# Fitting a nanobody to a TIGR04076 family protein

How can a binder grip a surface made mostly of loops, where acidic and basic side chains lie among prolines and hydrophobic residues? Covering a greasy patch pays, but burying a charge or a backbone carbonyl without a partner costs. Here the target is a bacterial TIGR04076 family protein, or possibly one domain of it, and the binder is a nanobody of 116 residues.

Target sequence: MMAKVRITVVKRPVHEDLIDAYINKERYPDGFGRCPLWDEKKEFIVENWPDEPADFPCDWAWTDIQRDVAMLLFGANPPWMARPGTAISCCSDGFRPVSFLLERIEE

Starting nanobody: QVQLVESGGGLVRTGGSLRLSCAASGSVSGMWAWKWYRQAPGLQREWIATIIRRGGASYASSVEGRFTGSRENEETVYLYLNNLEPEDTAVYYCEVVDHFRNKSYWGQGTQVTVSS

Computed backbone of the complex, before any changes:
Amino acid sequence: MMAKVRITVVKRPVHEDLIDAYINKERYPDGFGRCPLWDEKKEFIVENWPDEPADFPCDWAWTDIQRDVAMLLFGANPPWMARPGTAISCCSDGFRPVSFLLERIEE
Amino acid sequence: QVQLVESGGGLVRTGGSLRLSCAASGSVSGMWAWKWYRQAPGLQREWIATIIRRGGASYASSVEGRFTGSRENEETVYLYLNNLEPEDTAVYYCEVVDHFRNKSYWGQGTQVTVSS
Repeated sequence: MMAKVRITVVKRPVHEDLIDAYINKERYPDGFGRCPLWDEKKEFIVENWPDEPADFPCDWAWTDIQRDVAMLLFGANPPWMARPGTAISCCSDGFRPVSFLLERIEE
Repeated sequence: QVQLVESGGGLVRTGGSLRLSCAASGSVSGMWAWKWYRQAPGLQREWIATIIRRGGASYASSVEGRFTGSRENEETVYLYLNNLEPEDTAVYYCEVVDHFRNKSYWGQGTQVTVSS
């Protein structure tokens, strides 16, 4: 069977120092918190790359990570990872990047 | 400046159905996700559904198969509640997350009461 990739949200940093220094305070007087799109569901399955999982909540995060998904599906084992078939990726939100663990799995 | 209004709640018998709606007013373009929650008396608020910008939906296990969320247009989402049971009695809230994922807006809630 064709391999799949599991995406797991593993960390949601908030760079408070960068937010305090650089946010448009007129538009965001209360600042930022963690990205709320991941509060309830943190695990997703890529069934058919390049198709984004139907319930994946953020198209930007998908475009940021899908090349790492493809790399794993094509058989790569990044040498900086402790386990074969895994990768760490993140979205490109500079204030609060969400970190994803990507895992190649068998069906 | 975004206001959300939930509606469609009411009293219904066990096994019945309701359609809740969440309508936004004000500047609403680019909303990323619409979320439904409920809170029964004396319990913590429970997430029940998310409808994403592309129209996909995900559900808590407690309601999956019975509730269906859909996006009607950029300003309105529905939650169809089917096969209702007394345990579904709660105030139902919607939350919307804007296109930069930096702010969310909440409605005041709509009461659903399921009688036996």

Every structure and binding outcome here is computed, not measured. Numbering runs sequentially along each chain rather than by an antibody scheme. All mutations are in the binder, and each variant is built on and compared with the incumbent, the best design so far.

## W32Y, A57Y and R101K

Binder W32, in CDR1, rests against target L37, C58, D59 and W60, while binder A57, in CDR2, grazes target D55. Binder R101, in CDR3, touches target C35 and L37, forms a salt bridge with D93 and hydrogen-bonds through its backbone to R96. Are these mutations predicted to strengthen binding?

Result: No, predicted binding weakens, and the starting design stays. The variant cannot be placed reliably on the target, so its contacts are unknown and no single mutation can be blamed.

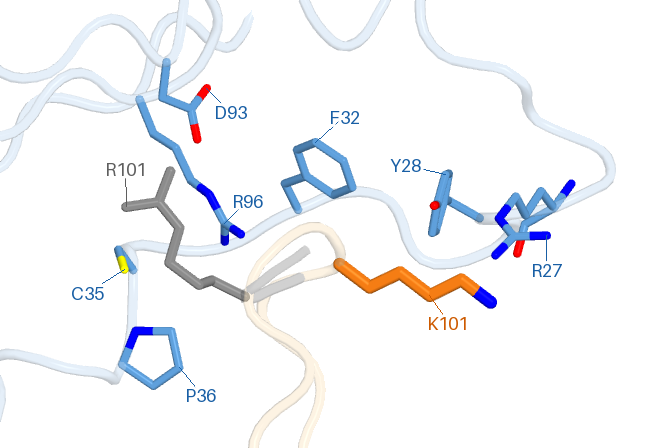
R101K, laid onto the earlier pose near target C35, D93 and R96, with the old side chain gray, the new one orange and target residues blue. The close-ups each come from a single predicted structure, whose polar contacts are dashed; the discussion ignores those that don't recur across predictions.

## I52T

Binder I52, in CDR2, lies against target D55 and P57. Which is expected to bind more tightly, the variant or the incumbent?

Result: The variant, which becomes the incumbent. Threonine keeps those contacts and adds a hydrogen bond to the backbone of target A54. Elsewhere, binder S58 reaches target K41 and binder N102 bonds to target R96, while binder R54 loses some contact with target P53 and D59. Threonine probably suits this spot because it is branched like isoleucine but also offers a hydroxyl to the exposed backbone.

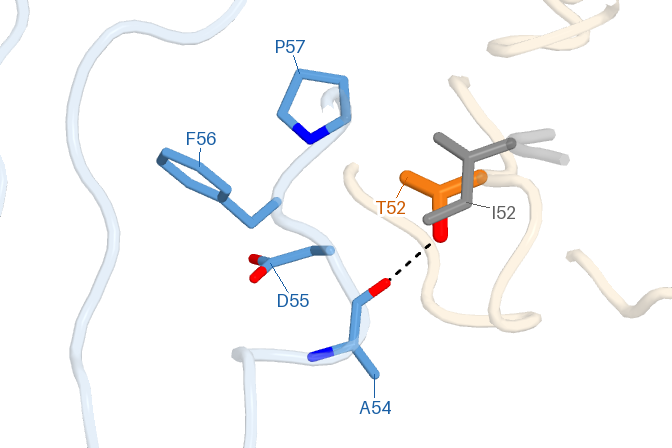
I52T beside target A54, D55 and P57.

## T52D

Binder T52 bonds to the target A54 backbone and touches D55 and P57. Should T52D count as a predicted gain of binding?

Result: No, it is a large predicted loss, and T52 stays. No dependable binding geometry emerges. A carboxylate normally cannot donate a hydrogen bond, and it would sit beside acidic target D55, so repulsion and an unpaired charge are plausible causes.

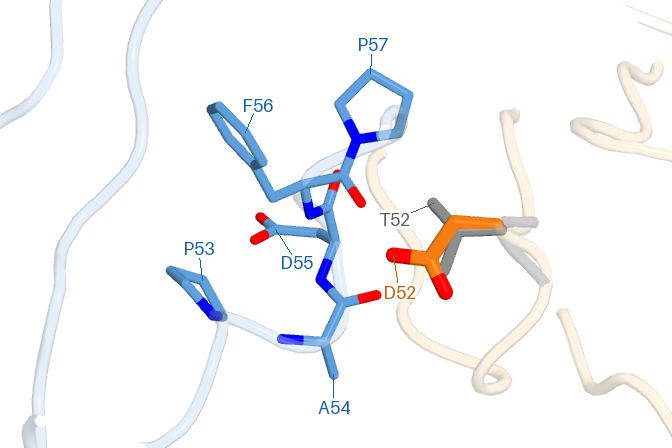
T52D, laid onto the earlier pose beside target A54, D55 and P57.

## M31F and T52I

Binder M31, in CDR1, has no persistent partner, while T52 holds the target A54 backbone and meets D55 and P57. Is this variant predicted to improve on the incumbent?

Result: No, they are roughly equal, and the incumbent stays. Binder F31 finds no partner either, and I52 gives up the hydrogen bond. Binder K35 gains a salt bridge to target D39 and binder R54 bonds to the target backbone, while contacts with target L37, K41 and W60 are lost. These shifts may cancel, but the two mutations cannot be separated.

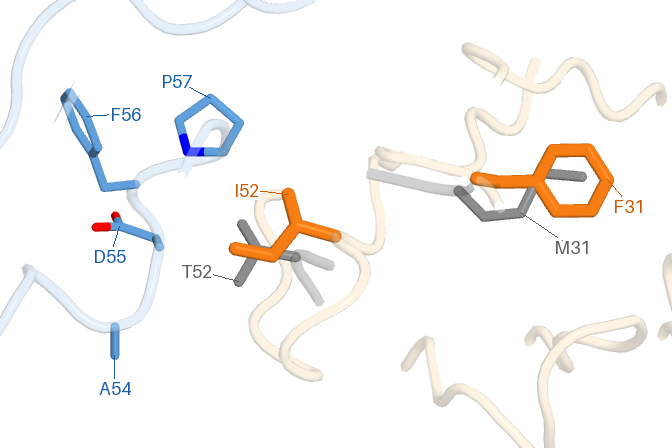
T52I and M31F, with target A54, D55 and P57.

## A57R

Binder A57 only brushes target D55. Does modelled binding survive A57R intact?

Result: No, it weakens, and A57 stays. The arginine forms no lasting contact, despite the acid nearby, and binder N102 leans on target R96. The contacts do not explain the loss.

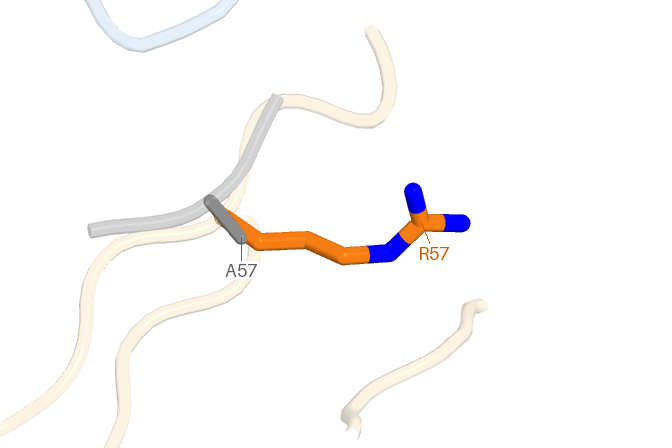
A57R, with no target residue close enough to be drawn.

## K35N

Binder K35, in CDR1, forms a salt bridge with target E40 and a hydrogen bond to the P36 backbone. Is K35N expected to be a poorer binder than the incumbent?

Result: Yes, a poorer one, so K35 stays. Asparagine makes neither interaction, although binder Y37 now touches target E40. The position appears to need lysine's reach, its positive charge, or both.

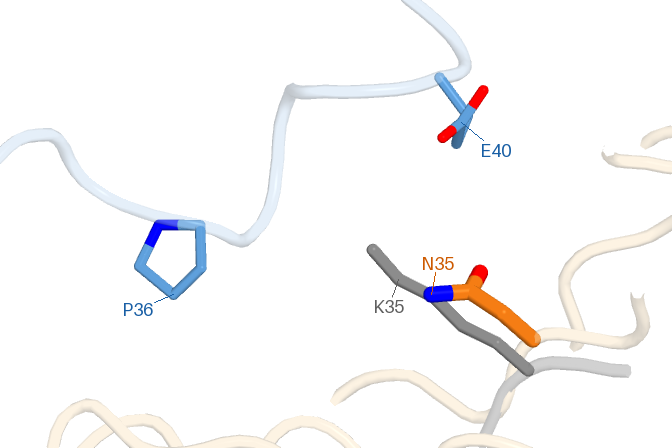
K35N with target P36 and E40.

## H99M

Binder H99, in CDR3, sits against target L37. Is H99M predicted to tighten binding?

Result: Yes, and M99 is carried forward. Methionine keeps the same partner, while binder W32 loses touch with target D59. No new contact accounts for the gain, but a flexible, nonpolar side chain plausibly fits a leucine better than a polar imidazole does.

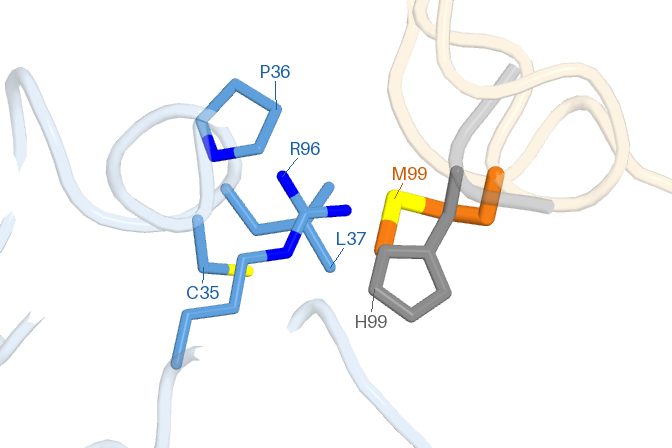
H99M beside target P36 and L37.

## G56D

Binder G56, in CDR2, makes a backbone-to-backbone hydrogen bond with target A54. Which has the stronger predicted binding, G56D or the incumbent?

Result: The incumbent, by a wide margin. Aspartate touches target A54, but the backbone bond disappears, as do the bond from binder T52 to A54 and the contact of binder S58 with target K41. Binder R54 gains bonds to the target backbone, apparently without compensating. The loop may need glycine's small size or unusual backbone freedom.

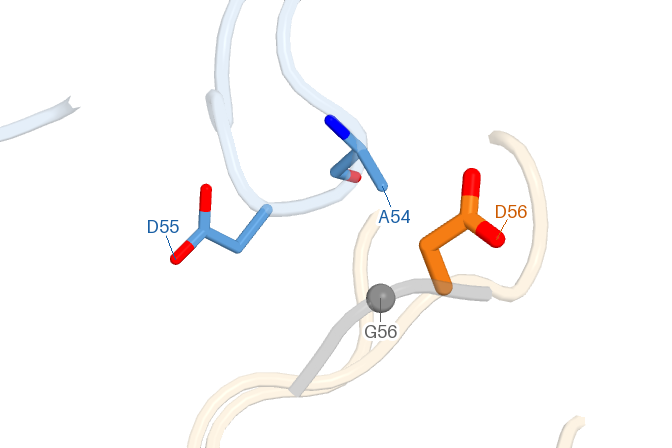
G56D beside target A54 and D55.

## A33P, T50A and F100L

Binder A33, in CDR1, skims target L37, and binder T50, in CDR2, skims target E40. Binder F100, in CDR3, bonds through its backbone to target Y28. Is this a gain-of-binding variant in the prediction?

Result: No, it loses heavily and is discarded. Binder P33 meets target L37 and P57, A50 has no stable contact, and L100 keeps the backbone bond while touching target R27. Binder W32, however, comes away from target L37, C58 and W60. Proline may distort CDR1 and displace its neighbour, though the mutations are not tested separately.

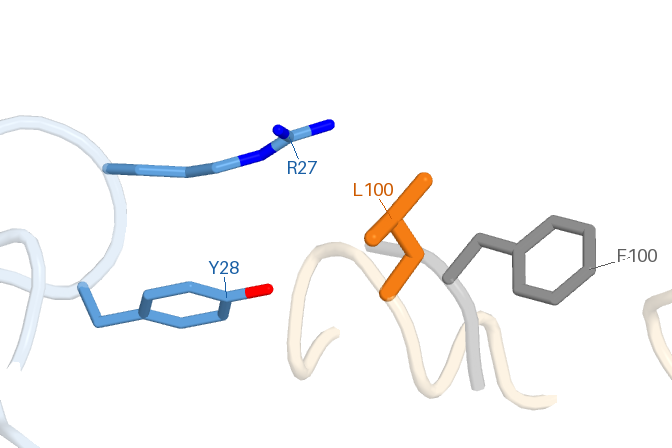
F100L beside target R27 and Y28.

## R53G, R54Q and F100I

In CDR2, binder R53 forms a salt bridge with target D59, and binder R54 forms one with target E52 while touching A54. Binder F100 has its backbone bond to target Y28. Is the variant a predicted improvement?

Result: No, it is a long step backward, and the incumbent stays. The model finds no convincing placement. Removing both positive charges opposite an acidic stretch is a reasonable suspect, but a loosened CDR2 or F100I could also contribute.

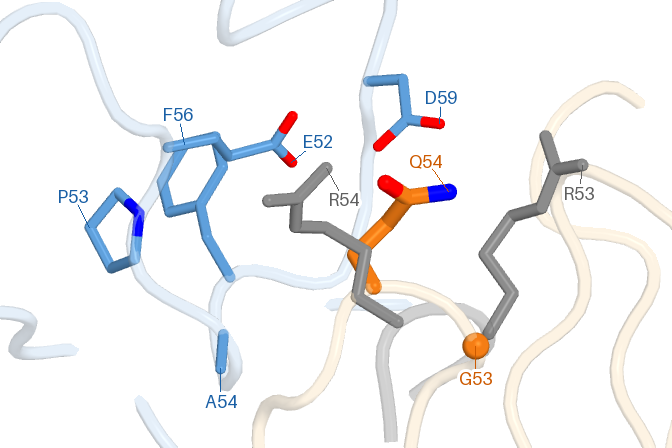
R54Q and R53G, laid onto the earlier pose near target E52, A54 and D59.

## A57V

Binder A57 still makes only glancing contact with target D55. Does predicted binding come through A57V intact?

Result: Yes, intact but no better, so A57 stays. Valine grazes the same residue. This peripheral position seems to tolerate a small side chain, whereas arginine fares worse.

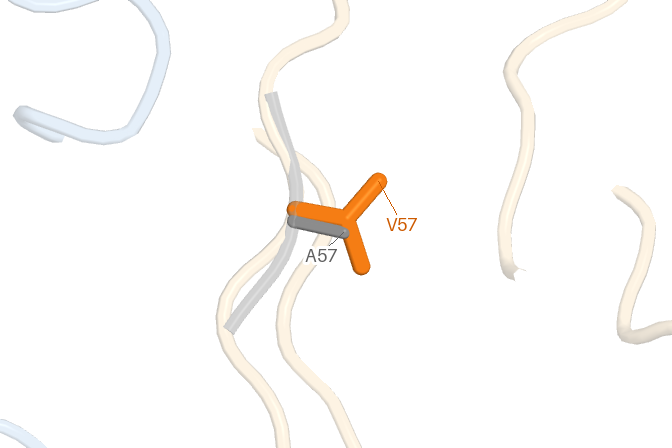
A57V, with no target residue near enough to be shown.

## W32Y and F100D

Binder W32 lies against target L37, C58 and W60, and the backbone of binder F100 bonds to target Y28. Is this variant modelled as a poorer binder?

Result: No, it is a better one, and both mutations are carried forward. Binder Y32 still touches target L37 and C58 and now hydrogen-bonds to W60. The backbone of binder D100 bonds to both target R27 and Y28, and its charge may suit that arginine. Binder R53 loses its salt bridge to target D59, which therefore looks dispensable. Neither mutation can claim the gain alone, but W32Y, also present in the first variant, is evidently not harmful in every setting.

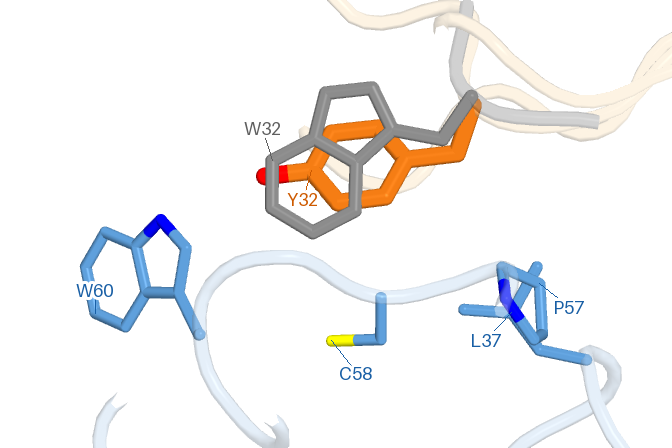
W32Y among target L37, C58 and W60.

## R54K

Binder R54 touches target E52 and forms a salt bridge with it. Is R54K expected to strengthen binding?

Result: No, predicted binding stays about the same, and R54 remains. Lysine keeps the contact without the salt bridge. A positive charge in the vicinity may be enough, or this particular pairing may contribute little.

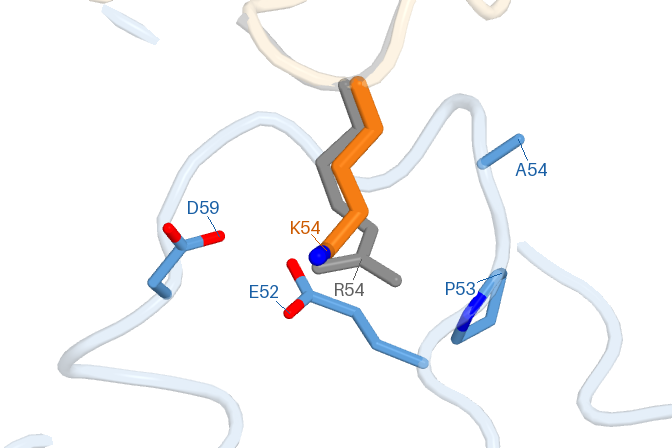
R54K near target E52 and A54.

## G56I

In the current incumbent, binder G56 lightly touches target A54 and D55. Which is predicted to bind more tightly, G56I or the incumbent?

Result: The incumbent, by far. Isoleucine presses against target A54 and binder R54 gains a bond to the target P53 backbone, but binder T52 again loses its bond to A54. Since an acidic and a hydrophobic replacement fare alike, crowding or backbone strain is a likelier cause than charge.

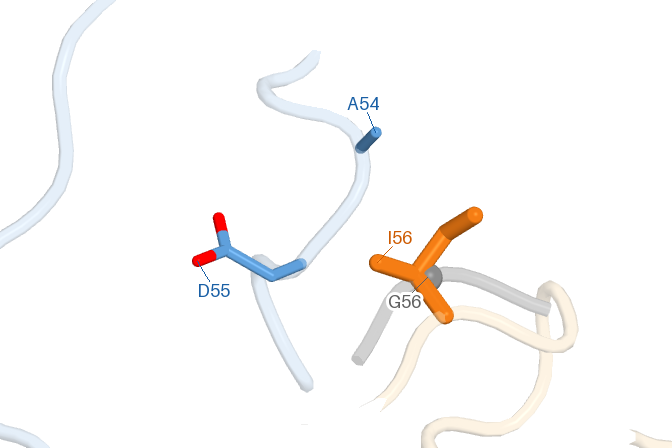
G56I beside target A54 and D55.

## M31I, A33L and N102D

Binder M31 has no regular partner, and binder A33 just reaches target L37. Binder N102, in CDR3, rests on target Y28 and F32 and hydrogen-bonds to R96 and the G31 backbone. Do these mutations amount to a predicted gain of binding?

Result: Yes, and all three are kept. Binder I31 remains unengaged, while L33 fits against target L37 and P57. Binder D102 keeps the aromatic contacts, bonds to the target G33 backbone and forms a salt bridge with target R96. Binder K35, T52 and V97 each give up some contact. Fuller hydrophobic packing and charge pairing are both plausible contributors, in unknown proportions.

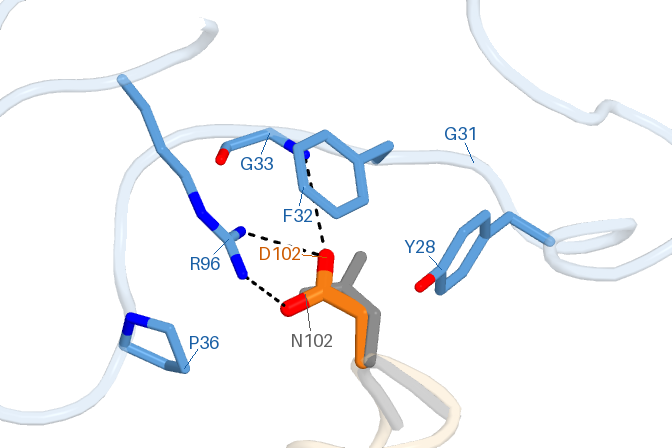
N102D among target Y28, F32, G33 and R96.

## V97P

Binder V97, at the base of CDR3, touches target P36. Is V97P predicted to improve on the incumbent?

Result: No, it is a large step backward, and V97 stays. Proline still touches target P36, but binder D100 loses its bond to target R27 and binder D102 leaves target Y28 and F32. New contacts appear with target Y28, P57 and R96. Proline's constrained backbone probably redirects CDR3.

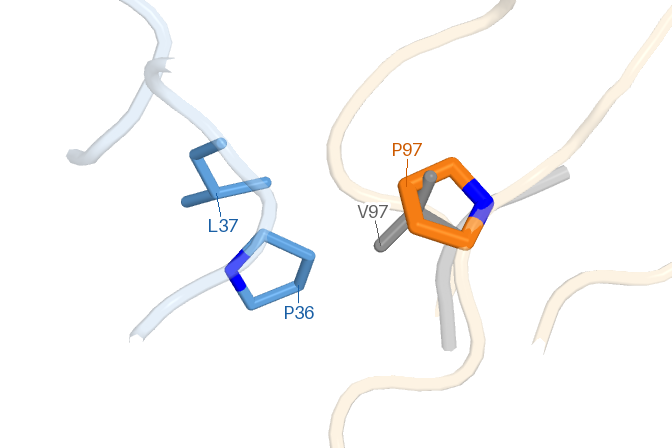
V97P beside target P36 and L37.

## The resulting design

The best design carries M31I, W32Y, A33L, I52T, H99M, F100D and N102D. Its predicted binding is far better than the starting design's, and its interface is modelled with confidence.

Final nanobody: QVQLVESGGGLVRTGGSLRLSCAASGSVSGIYLWKWYRQAPGLQREWIATITRRGGASYASSVEGRFTGSRENEETVYLYLNNLEPEDTAVYYCEVVDMDRDKSYWGQGTQVTVSS

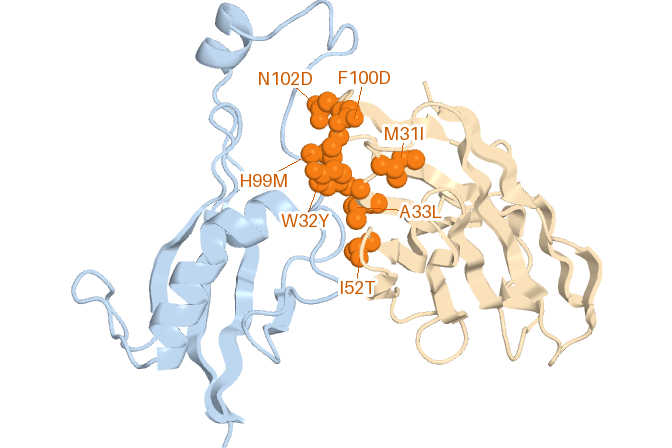
The final complex, with the target pale blue, the binder pale orange and side chains that differ from the start as orange spheres.

## What this target wants

The predictions favor hydrophobic cover for target P36, L37, C58 and P57, supplied by binder Y32, L33, V97 and M99. Around that patch they favor matched charges: binder K35 against target E40, which framework W47 also touches, and a basic residue at binder 54 near target E52. In CDR3, binder D102 pairs with target R96 while resting on Y28 and F32, binder K103 pairs with target D30, and the backbone of binder D100 holds target R27. The support for Y32, L33, D100 and D102 comes only from combined mutations.

At the target A54 backbone, the predictions favor a small hydroxyl-bearing side chain at binder 52 and glycine at 56. They disfavor aspartate at binder 52, replacing G56 with an acidic or bulky residue, asparagine at 35, arginine at 57 and proline at 97. With less certainty, they also argue against proline at binder 33 and against removing R53 and R54 together.